# Substitutions in a minibinder against a Gordonia Asp23/Gls24 protein

The target is an Asp23/Gls24 family envelope stress response protein from Gordonia.

Target sequence: MAPPSADDALVKDIAAAVLAVPGVVELDGGMFGEVATYLPGERVSGIRLSDEEGSVHIVVDLRHDLREVAAQVADTASEISGRRFSVTIEDVTTGEPAAAGTATTESEGELDD

Starting binder sequence: PPPPEGDYWNVYLEPDGTLVLESEDPGIRVAVKVGEEVRRPLAGIDRRVTNADAQAILRLVVALRRAQ

In silico complex, binder last:
């Protein structure tokens, strides 16, 4: 069993901690999925980690203060990694999860359109 | 000159219809699509708004998206 890189473990820890911050709906890699980290056997959207800094891209629930959520996300990621983090909020929502995250084309009882 | 930390966002509208809010409080950026191409730059929108105003603007954007 090959050991994961130190950054791989950090990215997984950051993803879990960020998703636990109140107000974070999901990690979002951008319109084209361009922000992501590829790990053995999985892909973590919305996080990039380099030697000097990192970035987190999220969707945030507007029932929460965006500045407070972003600040806590950045602080949490920085505590885990020891690196400065920037936060991009790719979208906002009112707290209702969109379509349960399924990529259905034309099924389920939600409004199509 | 930028506004005091924590109290303001710099707000502007990109030509492709993206509303951008940036905070100089380290690395916070919100970029939300609110419409189609903007034919006219919004004078004054490239200014500072309070956190409360930013939240209100974004709630309106979400409500308009959902109202279709």
């Amino acid at each position: 069993m090959a050991p994961p890189s130190a950054d791989d473990a950090l990215v997984k820890d950051i993803a879990a901690a960020v998703l636990a911050v109140p107000g974070v709906v999901e990690l979002d890699g951008g319109m084209f999925g361009e922000v992501a980290t590829y790990l053995p056997g999985e892909r973590v959207s919305g996080i990039r980690l380099s030697d000097e800094e990192g970035s987190v891209h999220i969707v945030v629930d507007l029932r929460h203060d965006l500045r407070e959520v972003a600040a806590q996300v950045a602080d949490t990621a920085s505590e885990i990694s020891g690196r400065r983090f920037s936060v991009t909020i790719e979208d906002v929502t009112t707290g209702e999860p969109a379509a349960a995250g399924t990529a259905t084309t034309e099924s389920e009882g939600e409004l199509d359109d | 000159p930028p506004p005091p930390e924590g109290d303001y966002w710099n707000v502007y509208l990109e030509p492709d219809g993206t509303l951008v809010l940036e905070s100089e409080d380290p690395g916070i950026r919100v970029a939300v699509k609110v419409g189609e191409e903007v034919r006219r730059p919004l004078a004054g929108i490239d200014r500072r708004v309070t956190n409360a105003d930013a939240q209100a603007i974004l709630r309106l954007v979400v409500a308009l998206r959902r109202a279709q």

All structures and binding effects described here are computed, not measured.

## The second helix and second strand

What does p.Arg66Asp do to the binder, reversing a charge near the end of its second helix?

Result: The mutant ranks about level with the start, which remains the running best. Binder Arg66 forms a hydrogen bond to target Thr94 and a salt bridge with target Glu96, whereas aspartate finds no lasting partner. Binder Arg59 also loses its hydrogen bond to the target Leu62 backbone. These polar links appear dispensable.

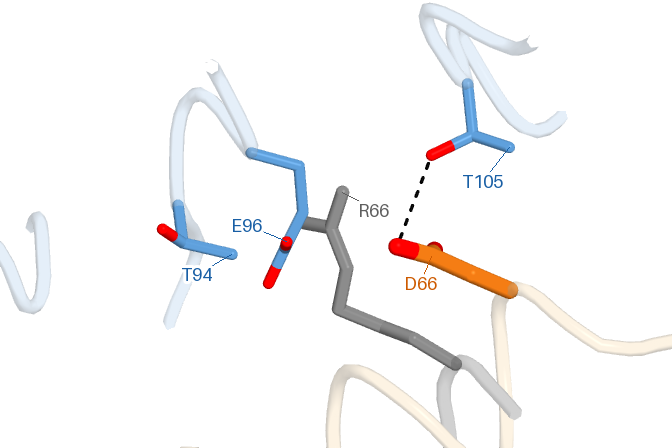
The p.Arg66Asp site near target Thr94, Glu96 and Thr105, with the old side chain gray, the new one orange and target residues blue. Here and below, any dashes link polar atoms that lie close in one sampled model; the text goes by what most predictions agree on, which may be fewer bonds.

How does p.Ser23Ala, in the second strand, affect the design?

Result: Predicted binding is essentially unchanged. Removing the hydroxyl removes a hydrogen bond to target Arg67, which alanine only grazes. That bond may be worth little because water can satisfy the same groups.

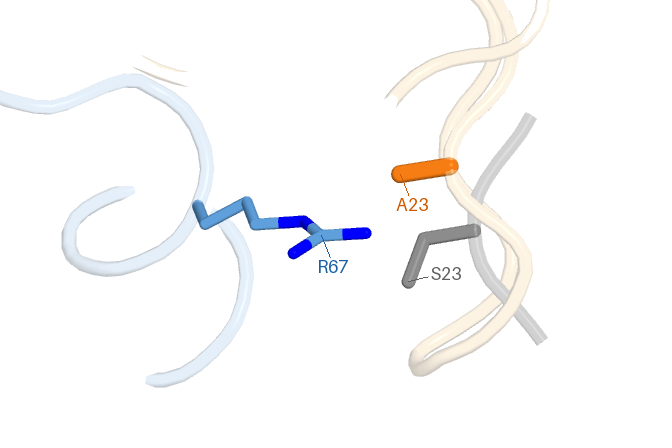
The p.Ser23Ala substitution beside target Arg67.

What follows from p.Val62His in the second helix?

Result: Affinity is expected to stay about the same. Valine rests against target Val92 and Thr94. Histidine keeps both contacts, reaches target Thr93 and hydrogen bonds to the Val92 backbone, while binder Asp7 gains a salt bridge with target Arg67. The cost of partly burying a polar ring may offset these additions.

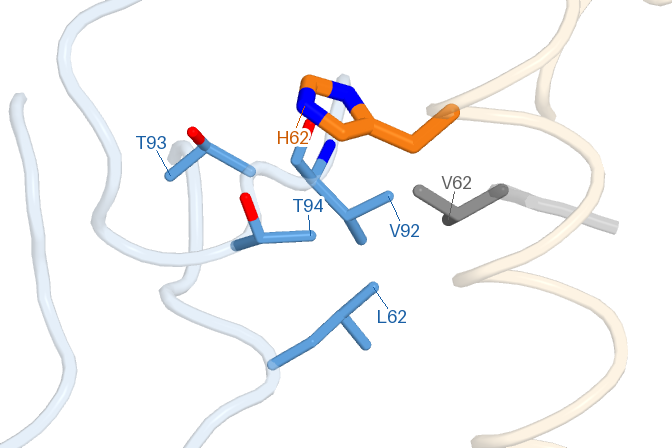
The p.Val62His substitution among target Leu62, Val92, Thr93 and Thr94.

## The loop leading into the third strand

How does the loop substitution p.Pro26Ile fare?

Result: It ranks alongside the running best. Proline brushes target Phe85, whereas isoleucine lies against target Arg67, as binder Asn51 now does too. Two hydrogen bonds disappear, from the backbone of binder Tyr8 to target Arg67 and from that of binder Gly27 to target Val87. Gains and losses plausibly cancel.

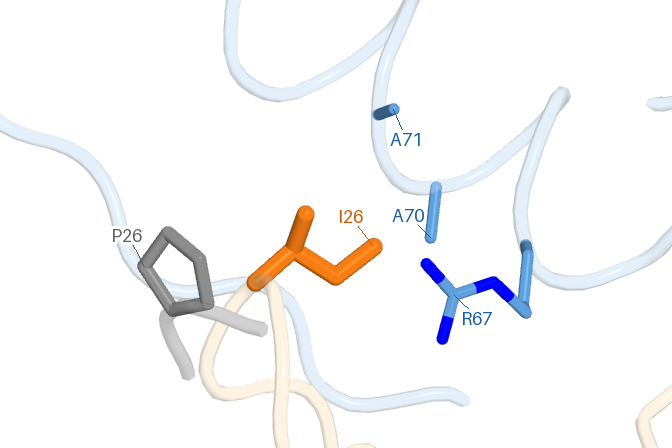
The p.Pro26Ile site with target Arg67, Ala70 and Ala71, the old binder overlaid on the new pose.

What happens when p.Gly27Phe puts a ring at the next position?

Result: Little changes in predicted binding. The main-chain hydrogen bond with target Val87 persists, and the ring adds contact with target Ser86. Covering this small polar residue with a hydrophobic group seems to offer no net benefit.

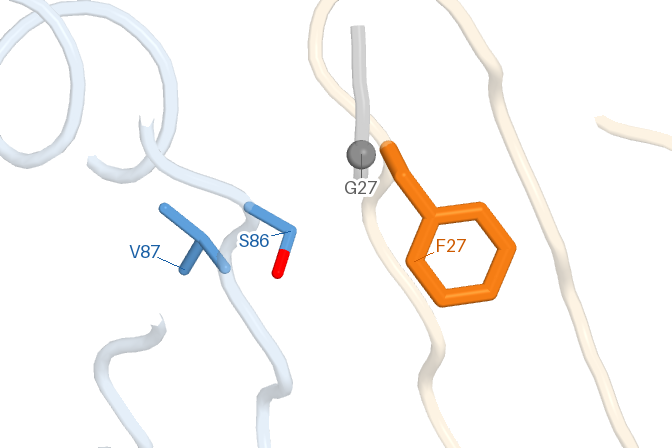
The p.Gly27Phe substitution beside target Ser86 and Val87.

And what of p.Gly27Asn at the same site?

Result: This mutant is predicted to bind better and becomes the running best. Asparagine keeps the main-chain bond with target Val87 and settles against target Ser86, while binder Ile28 gains contact with target Ala71. Since phenylalanine also reaches Ser86, the Ile28 contact is the likelier explanation. Asparagine readily adopts turn conformations and may shape the loop to seat its neighbor.

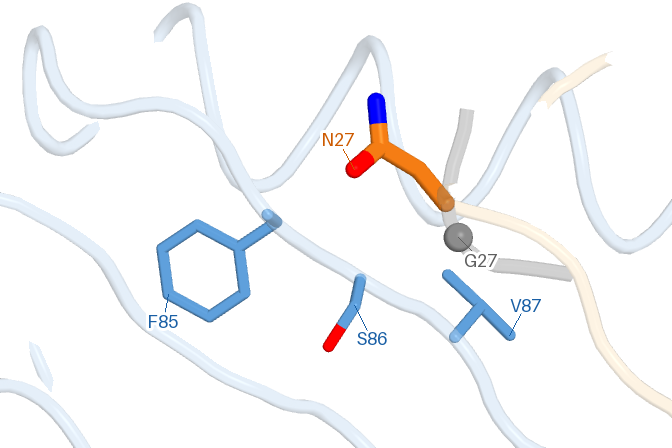
The p.Gly27Asn substitution with target Phe85, Ser86 and Val87.

With asparagine carried forward, what does p.Asn27Leu do?

Result: The substitution is expected to reduce affinity, so Asn27 stays. Leucine, similar in size but nonpolar, preserves the backbone bond with target Val87 yet loses the packing against target Ser86. Binder Ile28 also leaves target Ala71, supporting the idea that position 27 acts partly through its neighbor.

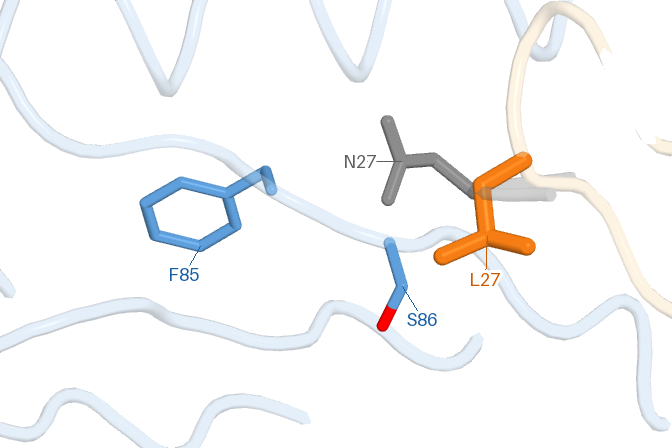
The p.Asn27Leu substitution near target Phe85 and Ser86.

## The amino-terminal loop, strands and helix

How does p.Gly6Asp, in the amino-terminal loop, compare?

Result: The ranking hardly moves. The glycine backbone hydrogen bonds to target Arg67, whereas aspartate makes only glancing contact. An acid placed near an arginine does not necessarily form a salt bridge.

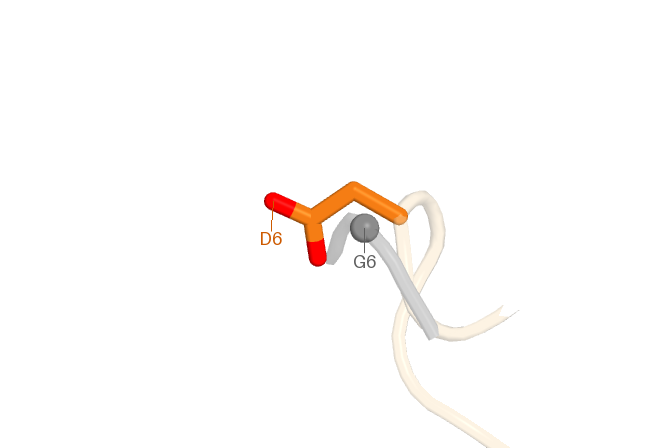
The p.Gly6Asp site, with no target residue close enough to be drawn.

What is the effect of removing the neighboring charge with p.Asp7Ala?

Result: The mutant is predicted to bind about as well as the running best, which keeps Asp7. In this design aspartate only skims target Arg67, and alanine packs against it. There seems to be no firm charge pairing here to lose.

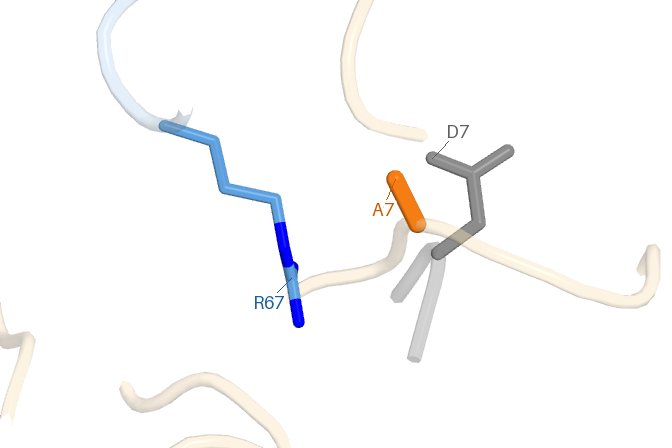
The p.Asp7Ala substitution beside target Arg67.

What does p.Arg29Phe do in the third strand?

Result: Expected affinity holds steady. Both residues pair with target Val87 and Ile89 through backbone hydrogen bonds, as adjacent strands do in a sheet. The ring also leans on target Thr88, without evident advantage. A positive charge appears unnecessary here.

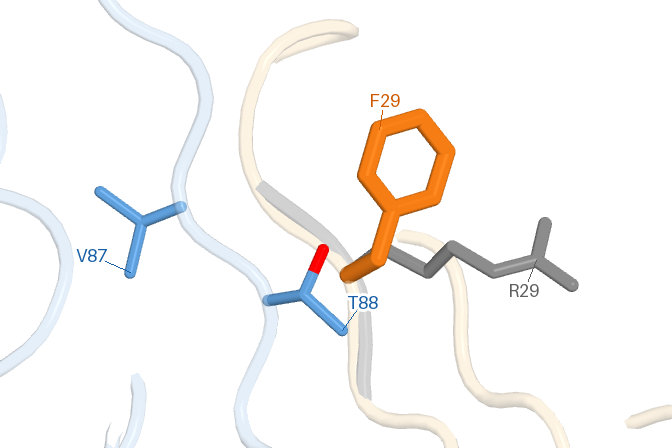
The p.Arg29Phe substitution alongside target Val87 and Thr88.

How does the first strand respond to p.Tyr8Gln?

Result: The design ranks much as before. Binder residue 8 hydrogen bonds to target Arg67 through its backbone, which glutamine supplies just as tyrosine does.

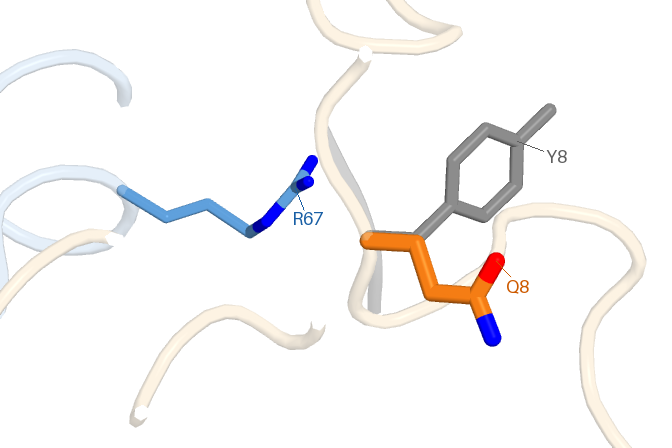
The p.Tyr8Gln substitution near target Arg67.

What comes of p.Arg59Glu, a charge reversal in the second helix?

Result: No appreciable change in binding is predicted. Arginine both touches target Leu62 and hydrogen bonds to its backbone. Glutamate loses the bond but maintains the packing, probably through its methylene groups, which again suggests that this bond contributes little.

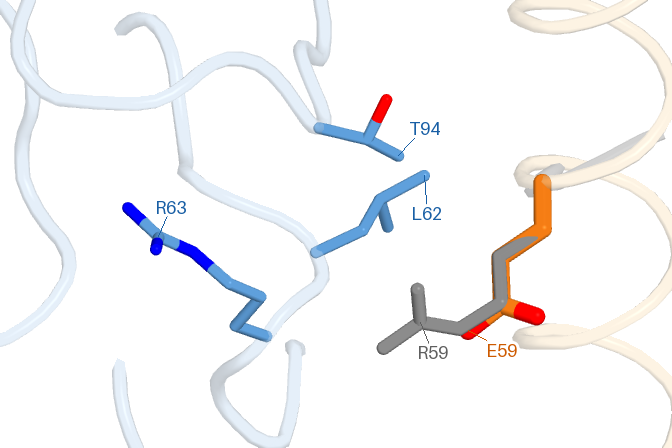
The p.Arg59Glu substitution with target Leu62, Arg63 and Thr94.

Where does p.Tyr8Trp, a larger ring in the first strand, rank?

Result: It is about even with the running best. The backbone bond to target Arg67 survives once more. With tyrosine, glutamine and tryptophan performing alike, this side chain seems to matter little to the interface.

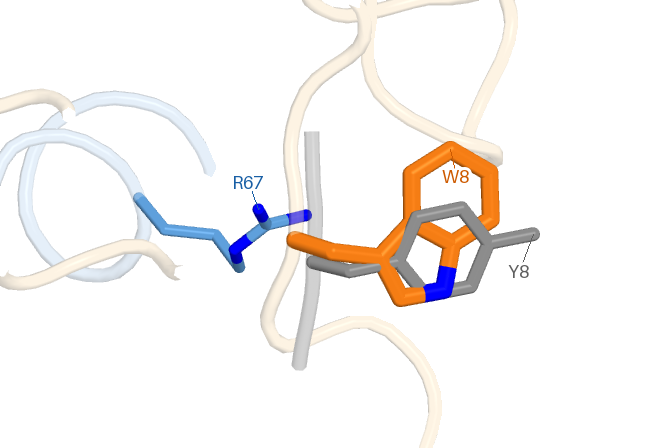
The p.Tyr8Trp substitution near target Arg67.

## The third strand and its approach

What happens when p.Asn27Gln lengthens the loop's amide side chain by one carbon?

Result: The mutant ranks worse, and Asn27 is retained. Packing against target Ser86 and the backbone bond with target Val87 both fade to marginal contacts. Binder Ile28 gains target Arg67 but loses target Ala71. An amide alone is evidently insufficient: of the residues tried at 27, only asparagine brings Ile28 against Ala71.

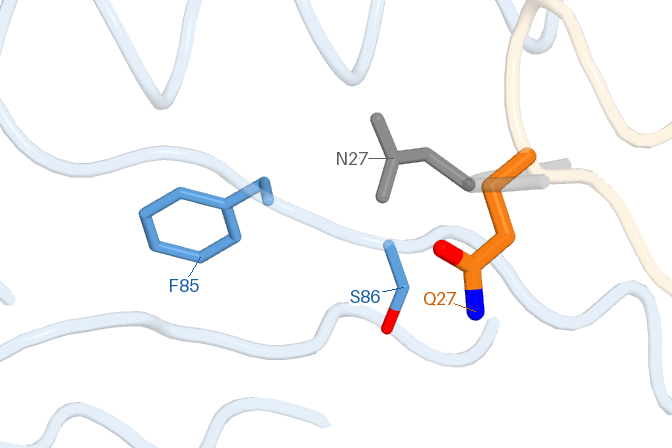
The p.Asn27Gln substitution near target Phe85 and Ser86.

How does p.Ala31Val, in the third strand, fare?

Result: It is predicted to bind far better, giving a running best with both Asn27 and Val31. Alanine and valine make the same backbone pairing with target Ile89, so the contacts do not explain the gain. One possibility is that valine, whose branched side chain favors strand geometry, steadies the binder in the shape needed for pairing.

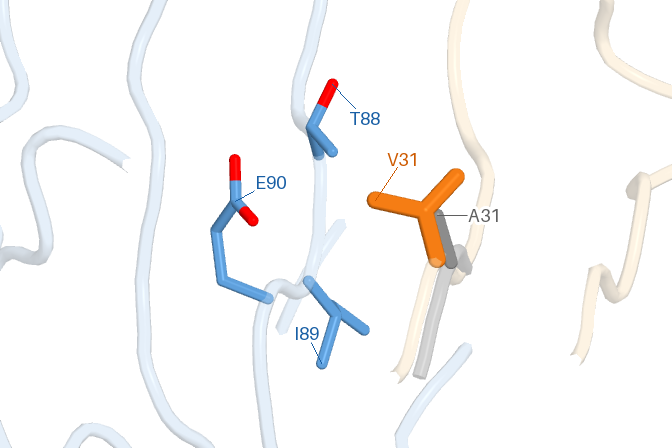
The p.Ala31Val substitution alongside target Thr88, Ile89 and Glu90.

On this background, what does p.Arg29Ser do in the same strand?

Result: It is expected to reduce affinity sharply, so Arg29 stays. The backbone bonds with target Val87 and Ile89 remain, but binder Lys33 loses contact with target Met31. Phenylalanine is tolerated at 29, albeit before Val31 is present, so lost bulk or weaker strand preference seems a likelier cause than lost charge.

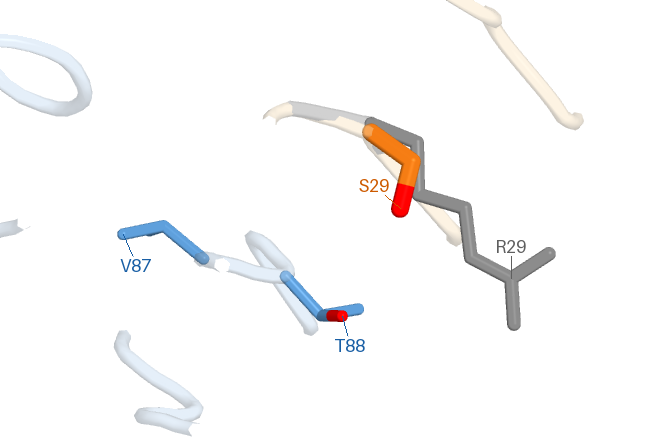
The p.Arg29Ser substitution alongside target Val87 and Thr88.

## The helix face and the amino-terminal loop

What does the second helix make of p.Arg59Phe?

Result: Predicted binding is about the same. Phenylalanine gives up the hydrogen bond to the target Leu62 backbone, still lies against that residue and also reaches target Thr94. Basic, acidic and aromatic side chains all touch Leu62 from here, which may explain the position's tolerance.

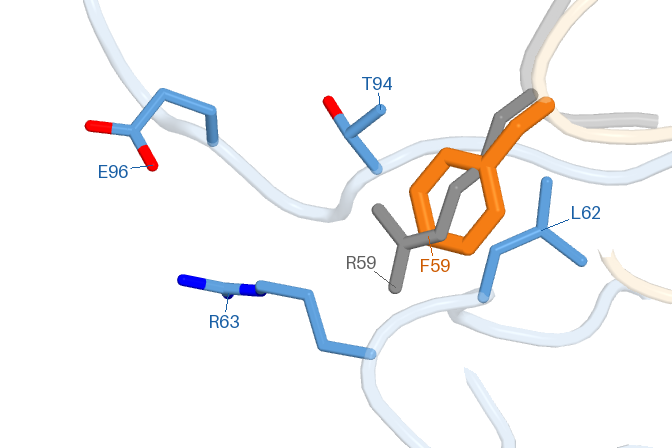
The p.Arg59Phe substitution among target Leu62, Arg63, Thr94 and Glu96.

One helical turn along, how does p.Val62Ile compare?

Result: The two designs rank similarly. Valine in the running best already covers target Val92, Thr93 and Thr94, and isoleucine meets the same residues. Its extra carbon finds no new partner.

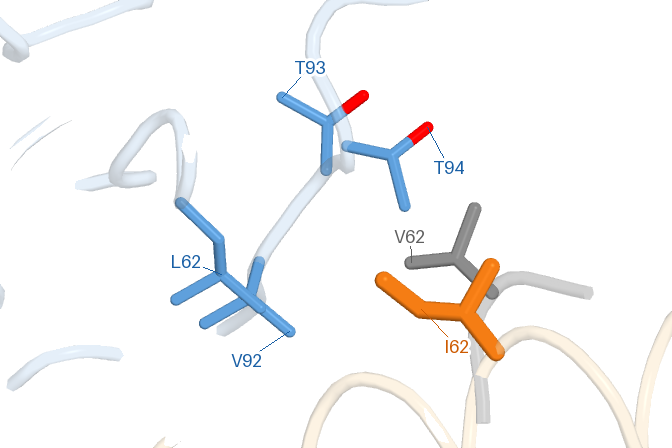
The p.Val62Ile substitution among target Leu62, Val92, Thr93 and Thr94.

What is the effect of p.Asp7Thr in the amino-terminal loop?

Result: The mutant is predicted to bind far worse and is set aside. In the current running best, binder Asp7 forms a salt bridge with target Arg67, which neutral threonine scarcely reaches. Binder Val31 gains contact with target Glu90, while binder Lys33 parts from target Met31.

Losing the bridge may contribute, and would fit the neutral outcome of p.Asp7Ala in a design lacking it. Yet the bridge appears with p.Val62His without improving the ranking, so the shift along the third strand may also matter.

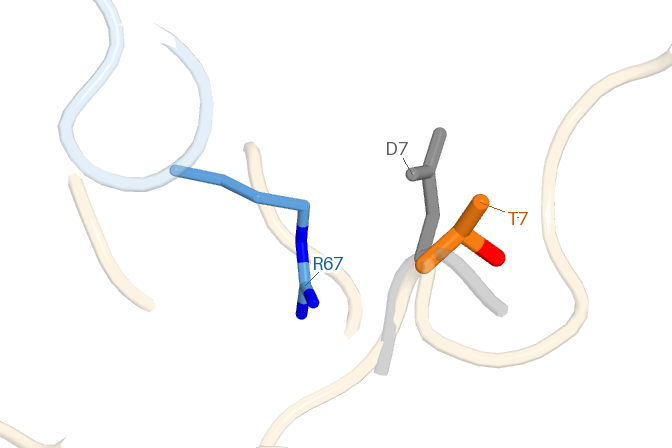
The p.Asp7Thr substitution beside target Arg67.

## The whole interface

The best design overall is p.Gly27Asn + p.Ala31Val. It ranks far better than the start, and its interface is predicted with confidence.

Final binder sequence: PPPPEGDYWNVYLEPDGTLVLESEDPNIRVVVKVGEEVRRPLAGIDRRVTNADAQAILRLVVALRRAQ

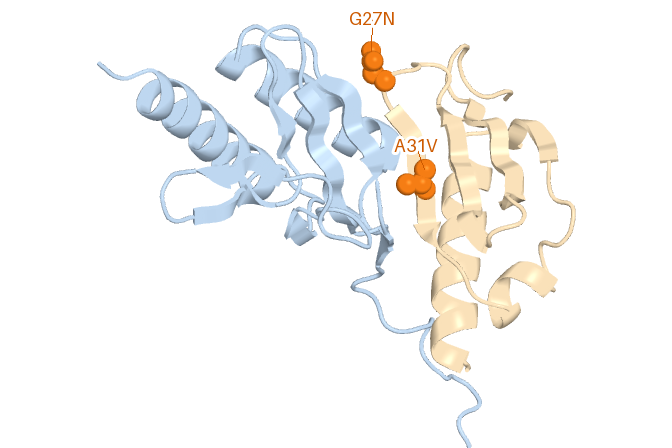
The final complex, with the target pale blue, the binder pale orange and side chains that differ from the start as orange spheres.

The predictions favor a binder whose residues 27, 29 and 31 pair, backbone to backbone, with target Val87 and Ile89. The preferred side chains are asparagine at 27, something substantial such as arginine at 29, and valine over alanine at 31. Around them, binder Ile28 meets target Ala70 and Ala71, binder Val30 meets target Ile89, and binder Lys33 meets target Met31. At target Arg67, the best model has an aspartate at binder position 7 and packing from binder Trp9.

On the binder's helix, Leu58 and Val62 offer nonpolar surface to the target patch around Leu62 and Val92. Binder Asn51, Gln55 and Arg65 add polar links to target Asp65, the nearby backbone and Asp91, respectively. Of these positions only 62 is varied, and it accepts histidine or isoleucine. Binder positions 6, 8, 23, 26, 59 and 66 also tolerate the substitutions tried.

The predictions argue against leucine or glutamine at 27, serine at 29 and threonine at 7. Each loses a contact elsewhere, either Ile28 with target Ala71 or Lys33 with target Met31, suggesting that a well-seated third strand counts for more than extra contacts alone.